A nanobody against a cupin domain-containing protein from Rivihabitans pingtungensis

The starting design was a 126-residue nanobody that lay along an exposed strand of its target, a cupin domain-containing protein from Rivihabitans pingtungensis. All structures and effects on binding described here came from computer prediction, not from laboratory measurement.

Target: MLESVRFAGQCVELWHWQLAPGVTYEAEPDPPGSQEMLYIISGELVLTLDGLLRPLVTGTSIAFASDQPYRFHNPGPFMLRFSKNVLLAAE

Starting binder: QVQLVESGGGLVQAGDSLRLSCAASGRTDSLYMMAWFRQAPGKEREFVAAIRWKGKNKYYADSVRGRFTISKDNAKNTVNLRMNSLKSEDTAIYYCAASTRRGYTGPAFAEDYDYWGQGTQVTVSS

The predicted pose of the binder on its target:
Amino acid sequence: MLESVRFAGQCVELWHWQLAPGVTYEAEPDPPGSQEMLYIISGELVLTLDGLLRPLVTGTSIAFASDQPYRFHNPGPFMLRFSKNVLLAAE
Amino acid sequence: QVQLVESGGGLVQAGDSLRLSCAASGRTDSLYMMAWFRQAPGKEREFVAAIRWKGKNKYYADSVRGRFTISKDNAKNTVNLRMNSLKSEDTAIYYCAASTRRGYTGPAFAEDYDYWGQGTQVTVSS
Repeated sequence: MLESVRFAGQCVELWHWQLAPGVTYEAEPDPPGSQEMLYIISGELVLTLDGLLRPLVTGTSIAFASDQPYRFHNPGPFMLRFSKNVLLAAE
Repeated sequence: QVQLVESGGGLVQAGDSLRLSCAASGRTDSLYMMAWFRQAPGKEREFVAAIRWKGKNKYYADSVRGRFTISKDNAKNTVNLRMNSLKSEDTAIYYCAASTRRGYTGPAFAEDYDYWGQGTQVTVSS
């Protein structure tokens, strides 16, 4: 985690993430109403949501509801690097 | 200080299942991530699987995903690796690893782990 801020009981986080070639991250759902935004710095990320695969190449972005199971996969031969914002719903 | 002890290795046949266990002791209240790595003869140590200690997030290498399952028991300070559908390519020394700090990267990097077990041998014969 690079940075975080709190406002009105919500938390917003900024991350720099790396995944080695051939690694899959299996995430548990974030709290209800939580969201993530990704920006692919280098490499390729395959995002799995609700069984559907969404490939993201360098320079692309996505926002998705993170209060469901999701996966990040690096299918490529190089280090995957991406920035990630996590908007955690109120606790 | 954290000490790690692996157990459950052995000789099995291809297609068999095996369960490895890693017991952590010492300053276990600060554990952040626990992982399994393996090293086959003549190869570099490679990442197998990892789990967040305060949560349930899991990481798997492609070579084991769908066959291996990492799990933990926080009350017993153990992490387990259930290995199904074993192949000869799974033959290696399996090492338990732990970190007590938040990493900057994903868990597949051996450099992010401060504590290591002695390893347990898994041999898969055809």

Residues are numbered sequentially along each chain, without an antibody numbering scheme. The binder's Lys58 (CDR2) and its framework residues Tyr60 and Asp62 formed backbone-to-backbone hydrogen bonds with the target's Glu26, Thr24 and Gly22, respectively. Around this pairing, the binder's Asn57 and Tyr59 rested against the target's Tyr25, its Phe47 covered Val23, and Phe109 in CDR3 reached Ala20 and Met79. Each mutant was made from the current lead, the best design up to that point, and compared with it.

1. The K58R mutant looked, in prediction, like neither a better nor a worse binder than the starting design. Arginine kept this CDR2 position's backbone hydrogen bond to the target's Glu26 and added a salt bridge to the same residue. Exposed ion pairs often gain little because they compete with water, which may have applied here. Lys58 stayed.

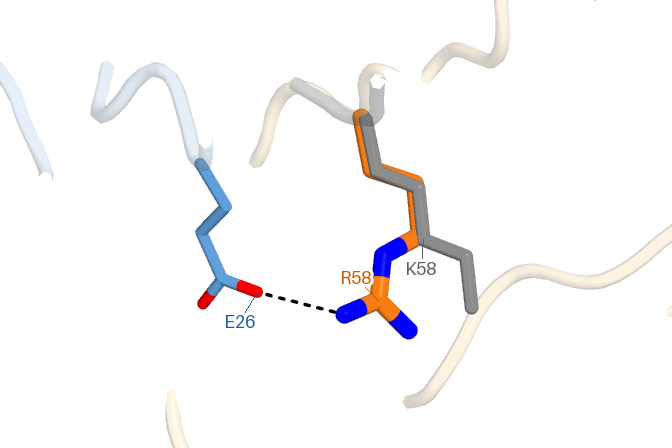
K58R beside the target's Glu26, with the old side chain in gray, the new one in orange and target residues in blue. Throughout, dashed lines are the polar contacts of just the one model drawn; some don't hold up in repeat predictions, and the text doesn't count them.

2. Engineered into the starting design, the R52E mutation tightened predicted binding. Arg52, in CDR2, had made no lasting contact with the target, and the glutamate only grazed the target's Tyr25. So faint a contact hardly explained the gain, and the charge reversal may instead have acted on the binder's own loops. This mutant became the current lead.

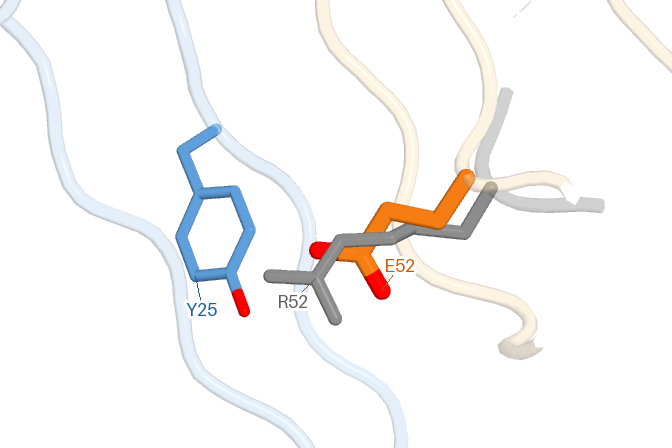
R52E and the target's Tyr25.

3. With T105N introduced, the modelled affinity for the target rose. Thr105, in CDR3, had only brushed the target's Gln18 and Met79, whereas Asn105 formed a backbone hydrogen bond to Gln18. Asparagine tolerates backbone conformations that the branched threonine disfavors, so it may have let the loop settle against the target. The mutation was carried forward.

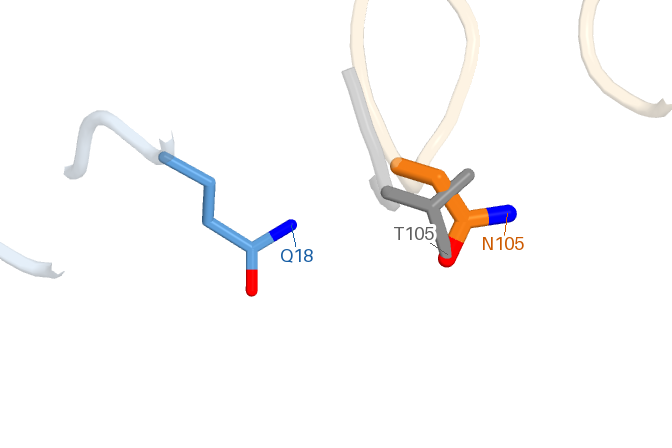
T105N and the target's Gln18.

4. M33L was expected to improve binding. Neither methionine nor leucine at this CDR1 position touched the target consistently. Elsewhere, the binder's Asn57 gained contact with the target's Ala27, while Asn105 lost its hydrogen bond to Gln18. The benefit was presumably indirect, perhaps from a less flexible side chain supporting the binding loops. Leu33 joined the current lead.

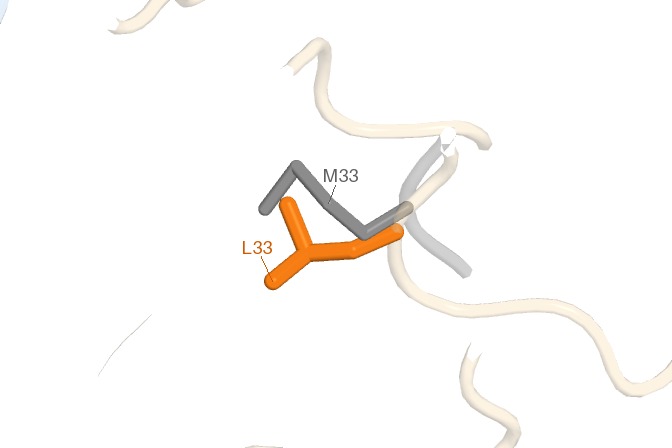
M33L, with no target residue close enough to be drawn.

5. For E52D, predicted binding to the target was lower. Aspartate, shorter by one methylene, gave up the light touch of Glu52 on the target's Tyr25. The binder's Asn57 also lost contact with Ala27, although Asn105 gained a hydrogen bond to Gln18. Since the charge was unchanged, reach or shape seemed to matter at this position. Glu52 was retained.

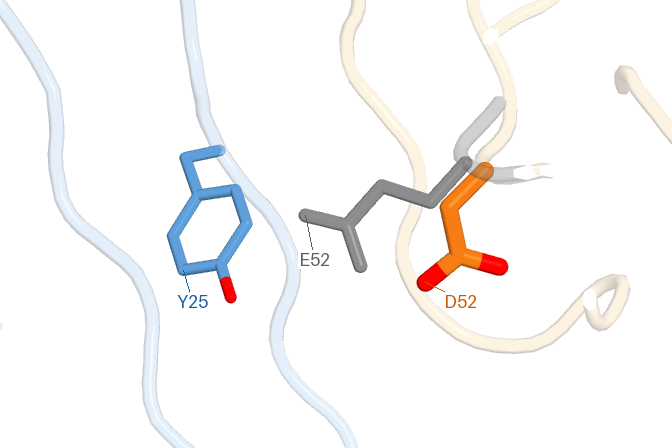
E52D and the target's Tyr25.

6. The N57W mutant looked like a far worse binder than the current lead in the prediction. Asn57, in CDR2, had hydrogen-bonded to the target's Tyr25 and to the backbone of Glu28, while nestling against Tyr25 and Ala27. With tryptophan, the binder could not be placed reliably on the target. The indole was probably too bulky for this close polar fit, and the mutation was dropped.

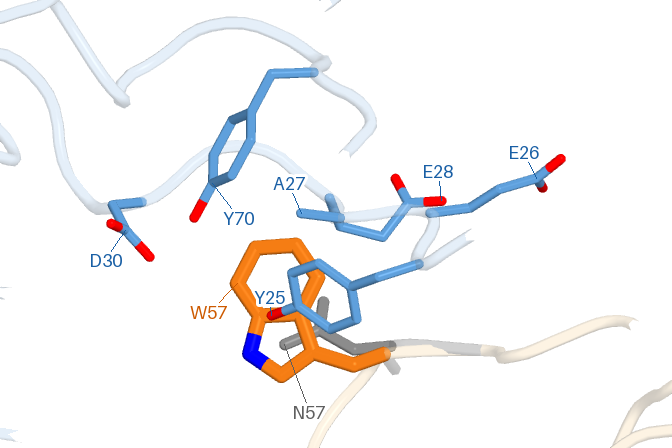
N57W laid onto the earlier design's pose, with the target's Tyr25, Glu26, Ala27, Glu28, Asp30 and Tyr70.

7. Engineered into the current lead, the R102Y mutation loosened modelled binding. Arg102, in CDR3, had no persistent target contact at this stage, while the tyrosine lay against the target's Trp15. Aromatic pairing is usually favorable, so the contacts did not account for the loss. Arg102 was kept.

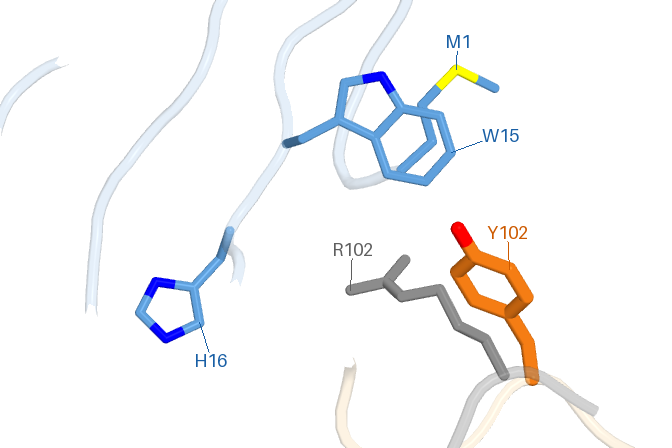
R102Y with the target's Met1, Trp15 and His16.

8. With K56G introduced, the computed affinity rose. Lys56, in CDR2, had leaned on the target's Glu28, which the glycine scarcely reached. The binder's Lys58 now formed a salt bridge with Glu28. Removing the side chain may have made room for that pairing, or glycine may simply have eased the turn of the loop. This mutant became the current lead.

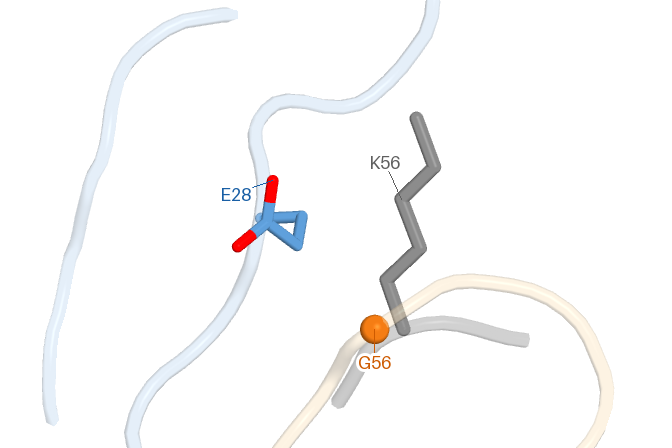
K56G and the target's Glu28.

9. Y59N was expected to weaken binding. Tyr59, in CDR2, had spread its ring over the target's Trp17, Leu19 and Tyr25, but asparagine reached only Tyr25. In CDR3, Arg102 lost a contact with the target's Trp17 that it had by then acquired, while Asn105 regained its backbone bond to Gln18. A small polar group was probably poor cover for this hydrophobic patch. Tyr59 stayed.

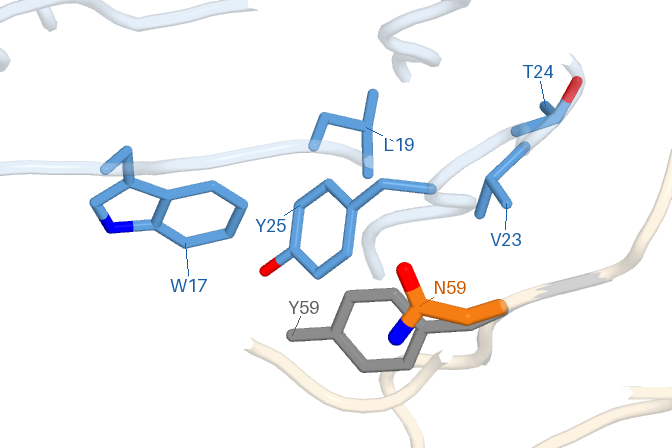
Y59N with the target's Trp17, Leu19, Val23, Thr24 and Tyr25.

10. For F109I, predicted binding was about steady. Phe109, in CDR3, had rested on the target's Ala20 and Met79, whereas the smaller isoleucine only skimmed Met79. This nonpolar contact therefore appeared to contribute little. The current lead was unchanged.

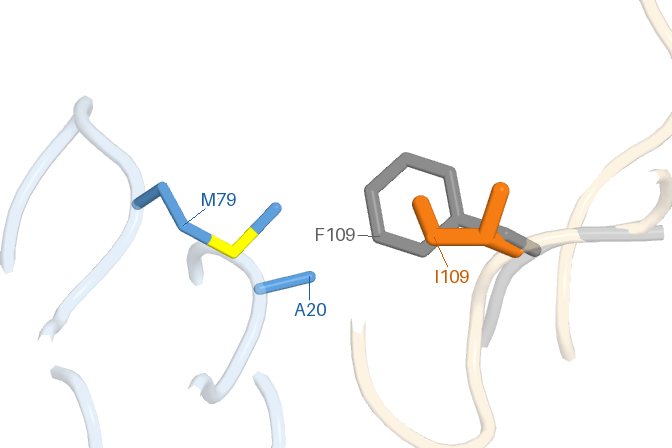
F109I with the target's Ala20 and Met79.

11. The N57W mutant, this time made in the design carrying Gly56, looked like a far worse predicted binder than the current lead. It removed the asparagine that bonded to the target's Tyr25 and the Glu28 backbone, and again no trustworthy bound arrangement emerged. A glycine next door apparently did not create room for the indole. Asn57 remained.

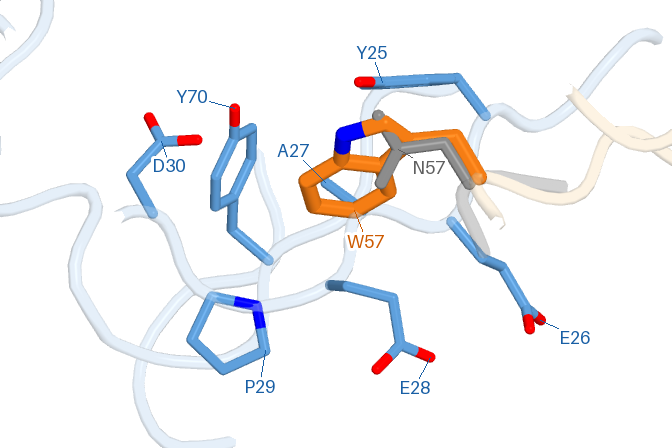
N57W laid onto the earlier design's pose, with the target's Tyr25, Glu26, Ala27, Glu28, Pro29, Asp30 and Tyr70.

12. Engineered into the current lead, the Y59W mutation roughly preserved computed binding. Tryptophan kept the tyrosine's contact with the target's Tyr25 but exchanged Trp17 and Leu19 for Val23. Asparagine had also lost Trp17 and Leu19 and had fared worse, which suggested that a broad ring on this surface mattered more than its exact partners. The mutation was not adopted.

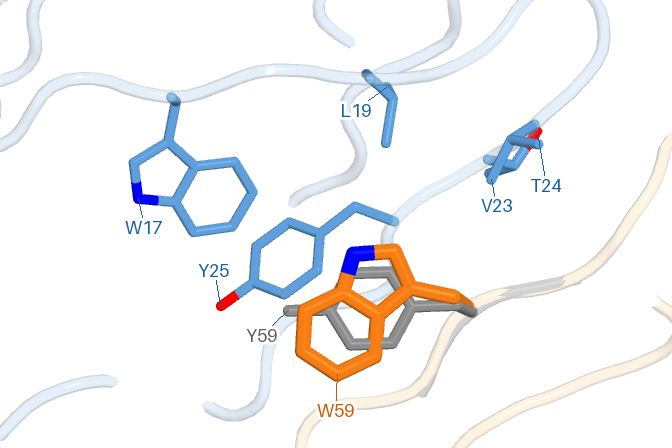
Y59W with the target's Trp17, Leu19, Val23, Thr24 and Tyr25.

13. With A108M introduced, the predicted affinity fell. Ala108, in CDR3, had lightly touched the target's Ala20 and Val23, and methionine pressed against Leu19 and Val23. Asn105 gained a backbone bond to Gln18, but Tyr104 lost its own, Arg102 left Trp17, and Phe109 left Ala20. The longer side chain seemed to have won its contacts by displacing the rest of the loop. Ala108 was kept.

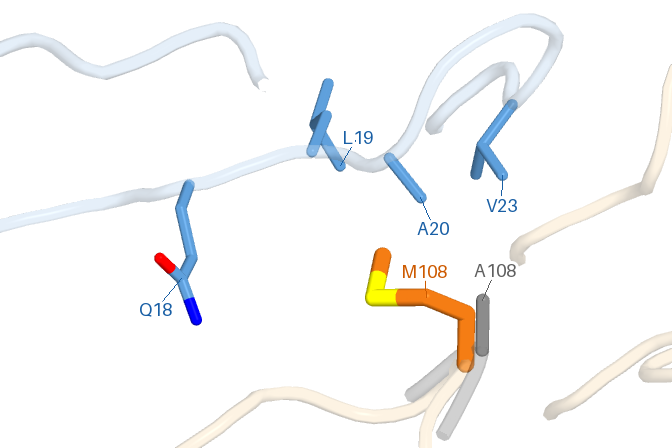
A108M with the target's Gln18, Leu19, Ala20 and Val23.

14. D29S was expected to leave binding much as it was. Neither aspartate nor serine at this CDR1 position engaged the target, and removing a charge away from the interface apparently mattered little. Asp29 stayed.

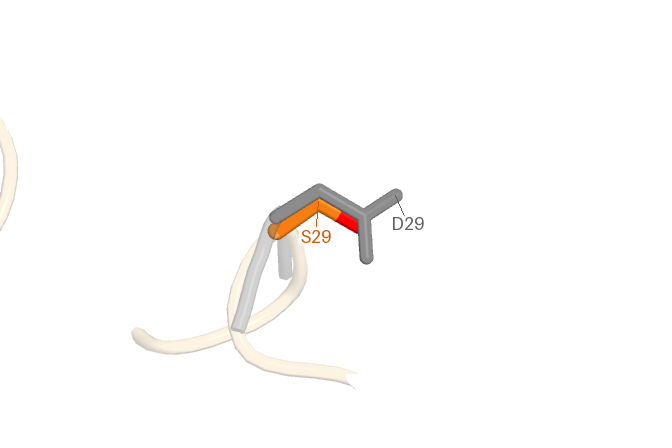
D29S, with no target residue near enough to be drawn.

15. For P107A, modelled binding was essentially steady. This CDR3 position made no sustained target contact with either residue. Proline restricts the backbone, but the loop did not appear to depend on that restraint. The mutation was set aside.

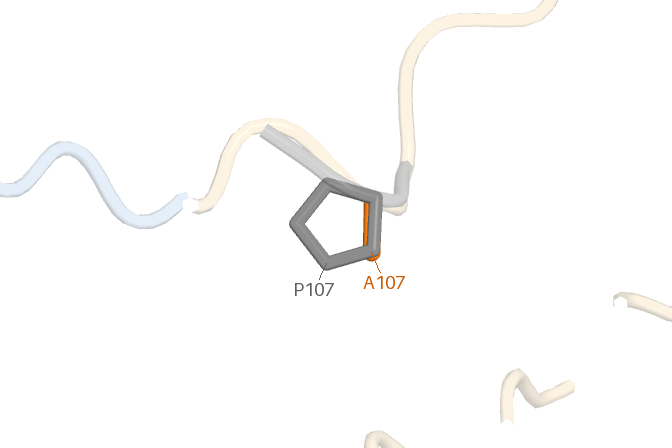
P107A, with no target residue close enough to be drawn.

16. The Y59F mutant looked like neither a better nor a worse binder than the current lead in the model. Phenylalanine kept the tyrosine's contacts with the target's Trp17, Leu19 and Tyr25 and added Val23. The hydroxyl thus seemed dispensable, consistent with the ring doing the work. Tyr59 was retained.

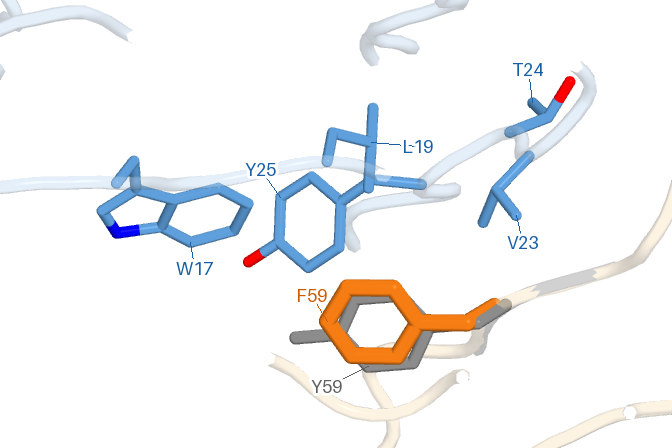
Y59F with the target's Trp17, Leu19, Val23, Thr24 and Tyr25.

17. Engineered into the current lead, the N57S mutation largely preserved predicted binding. Serine lost the hydrogen bond to the target's Tyr25 but still lay against that ring, touched Ala27 and bonded to the Glu28 backbone. The binder's Lys58 also lost its salt bridge to Glu28, so neither lost interaction seemed essential. Set beside the tryptophan results, this pointed to a need for a compact polar residue. Asn57 stayed.

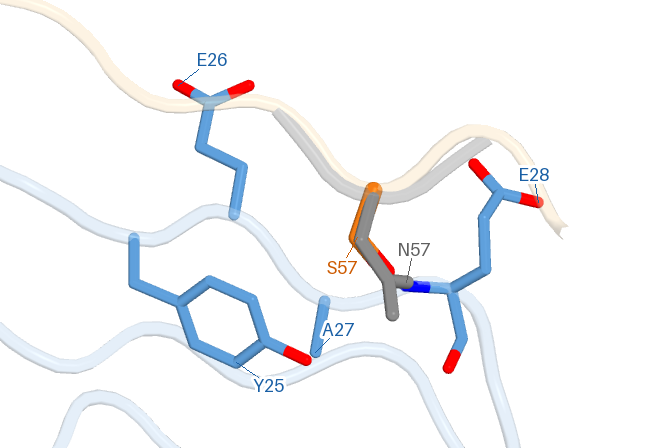
N57S with the target's Tyr25, Glu26, Ala27 and Glu28.

18. With Y104P introduced, the computed affinity held about steady. Tyr104, in CDR3, had bonded to the target's Gln18 through the backbone, and proline did the same, suggesting that the aromatic side chain was not needed. The binder's Phe109 lost contact with Ala20 and Met79 at little apparent cost, in keeping with F109I. The mutation was not carried forward.

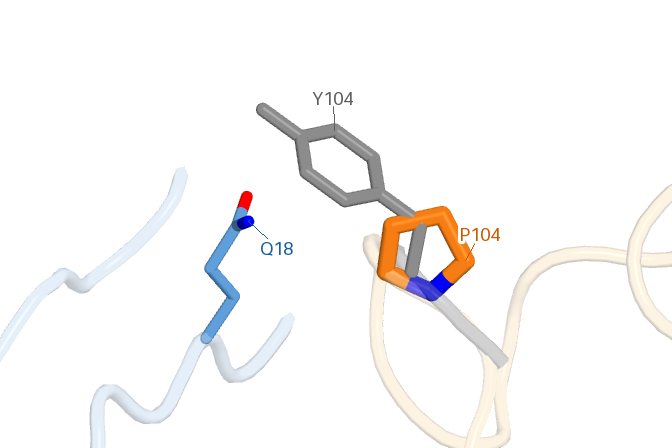
Y104P and the target's Gln18.

The best design overall was the lead reached with the eighth mutant, M33L/R52E/K56G/T105N. It was predicted to bind far better than the starting design, and its interface was modelled with confidence. None of the mutated residues held a firm target contact in the final complex, so their benefit probably lay in how they arranged their neighbors.

Final binder: QVQLVESGGGLVQAGDSLRLSCAASGRTDSLYLMAWFRQAPGKEREFVAAIEWKGGNKYYADSVRGRFTISKDNAKNTVNLRMNSLKSEDTAIYYCAASTRRGYNGPAFAEDYDYWGQGTQVTVSS

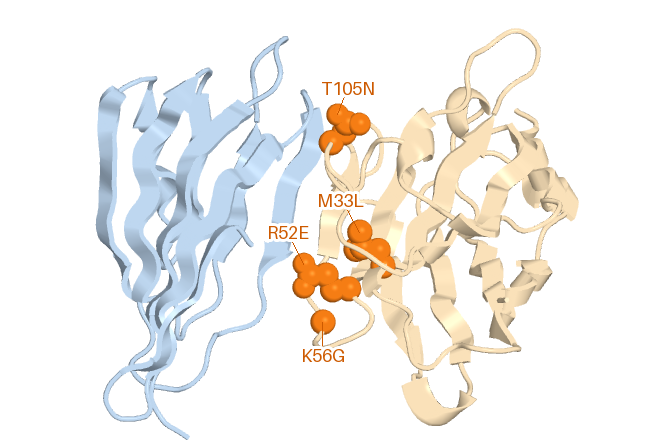
The whole final complex, with the target in pale blue, the binder in pale orange and the side chains that differ from the start as orange spheres.

The predictions favored a binder that paired its backbone with the target's Gly22, Thr24 and Glu26, through Asp62, Tyr60 and Lys58. The binder's Phe47 lay on Val23 and its Asp62 bonded to His73 in both the first and final designs, though neither was varied. Binder position 59 called for an aromatic ring on the hydrophobic surface around the target's Tyr25, with tyrosine, phenylalanine and tryptophan serving about equally. Position 57 called for a small polar side chain, asparagine or serine, beside Tyr25 and the Glu28 backbone. CDR3 added a backbone bond from position 104 to Gln18 and laid Arg102 against Trp15 and Trp17, while positions 104, 107 and 109 tolerated substitution.

In the binder's supporting positions, the predictions preferred leucine at 33, glutamate at 52, glycine at 56 and asparagine at 105. They weighed most heavily against tryptophan at 57, and also against asparagine at 59, aspartate at 52, tyrosine at 102 and methionine at 108. An added salt bridge or hydrophobic contact did not by itself raise predicted affinity, least of all where it came at the expense of neighboring contacts.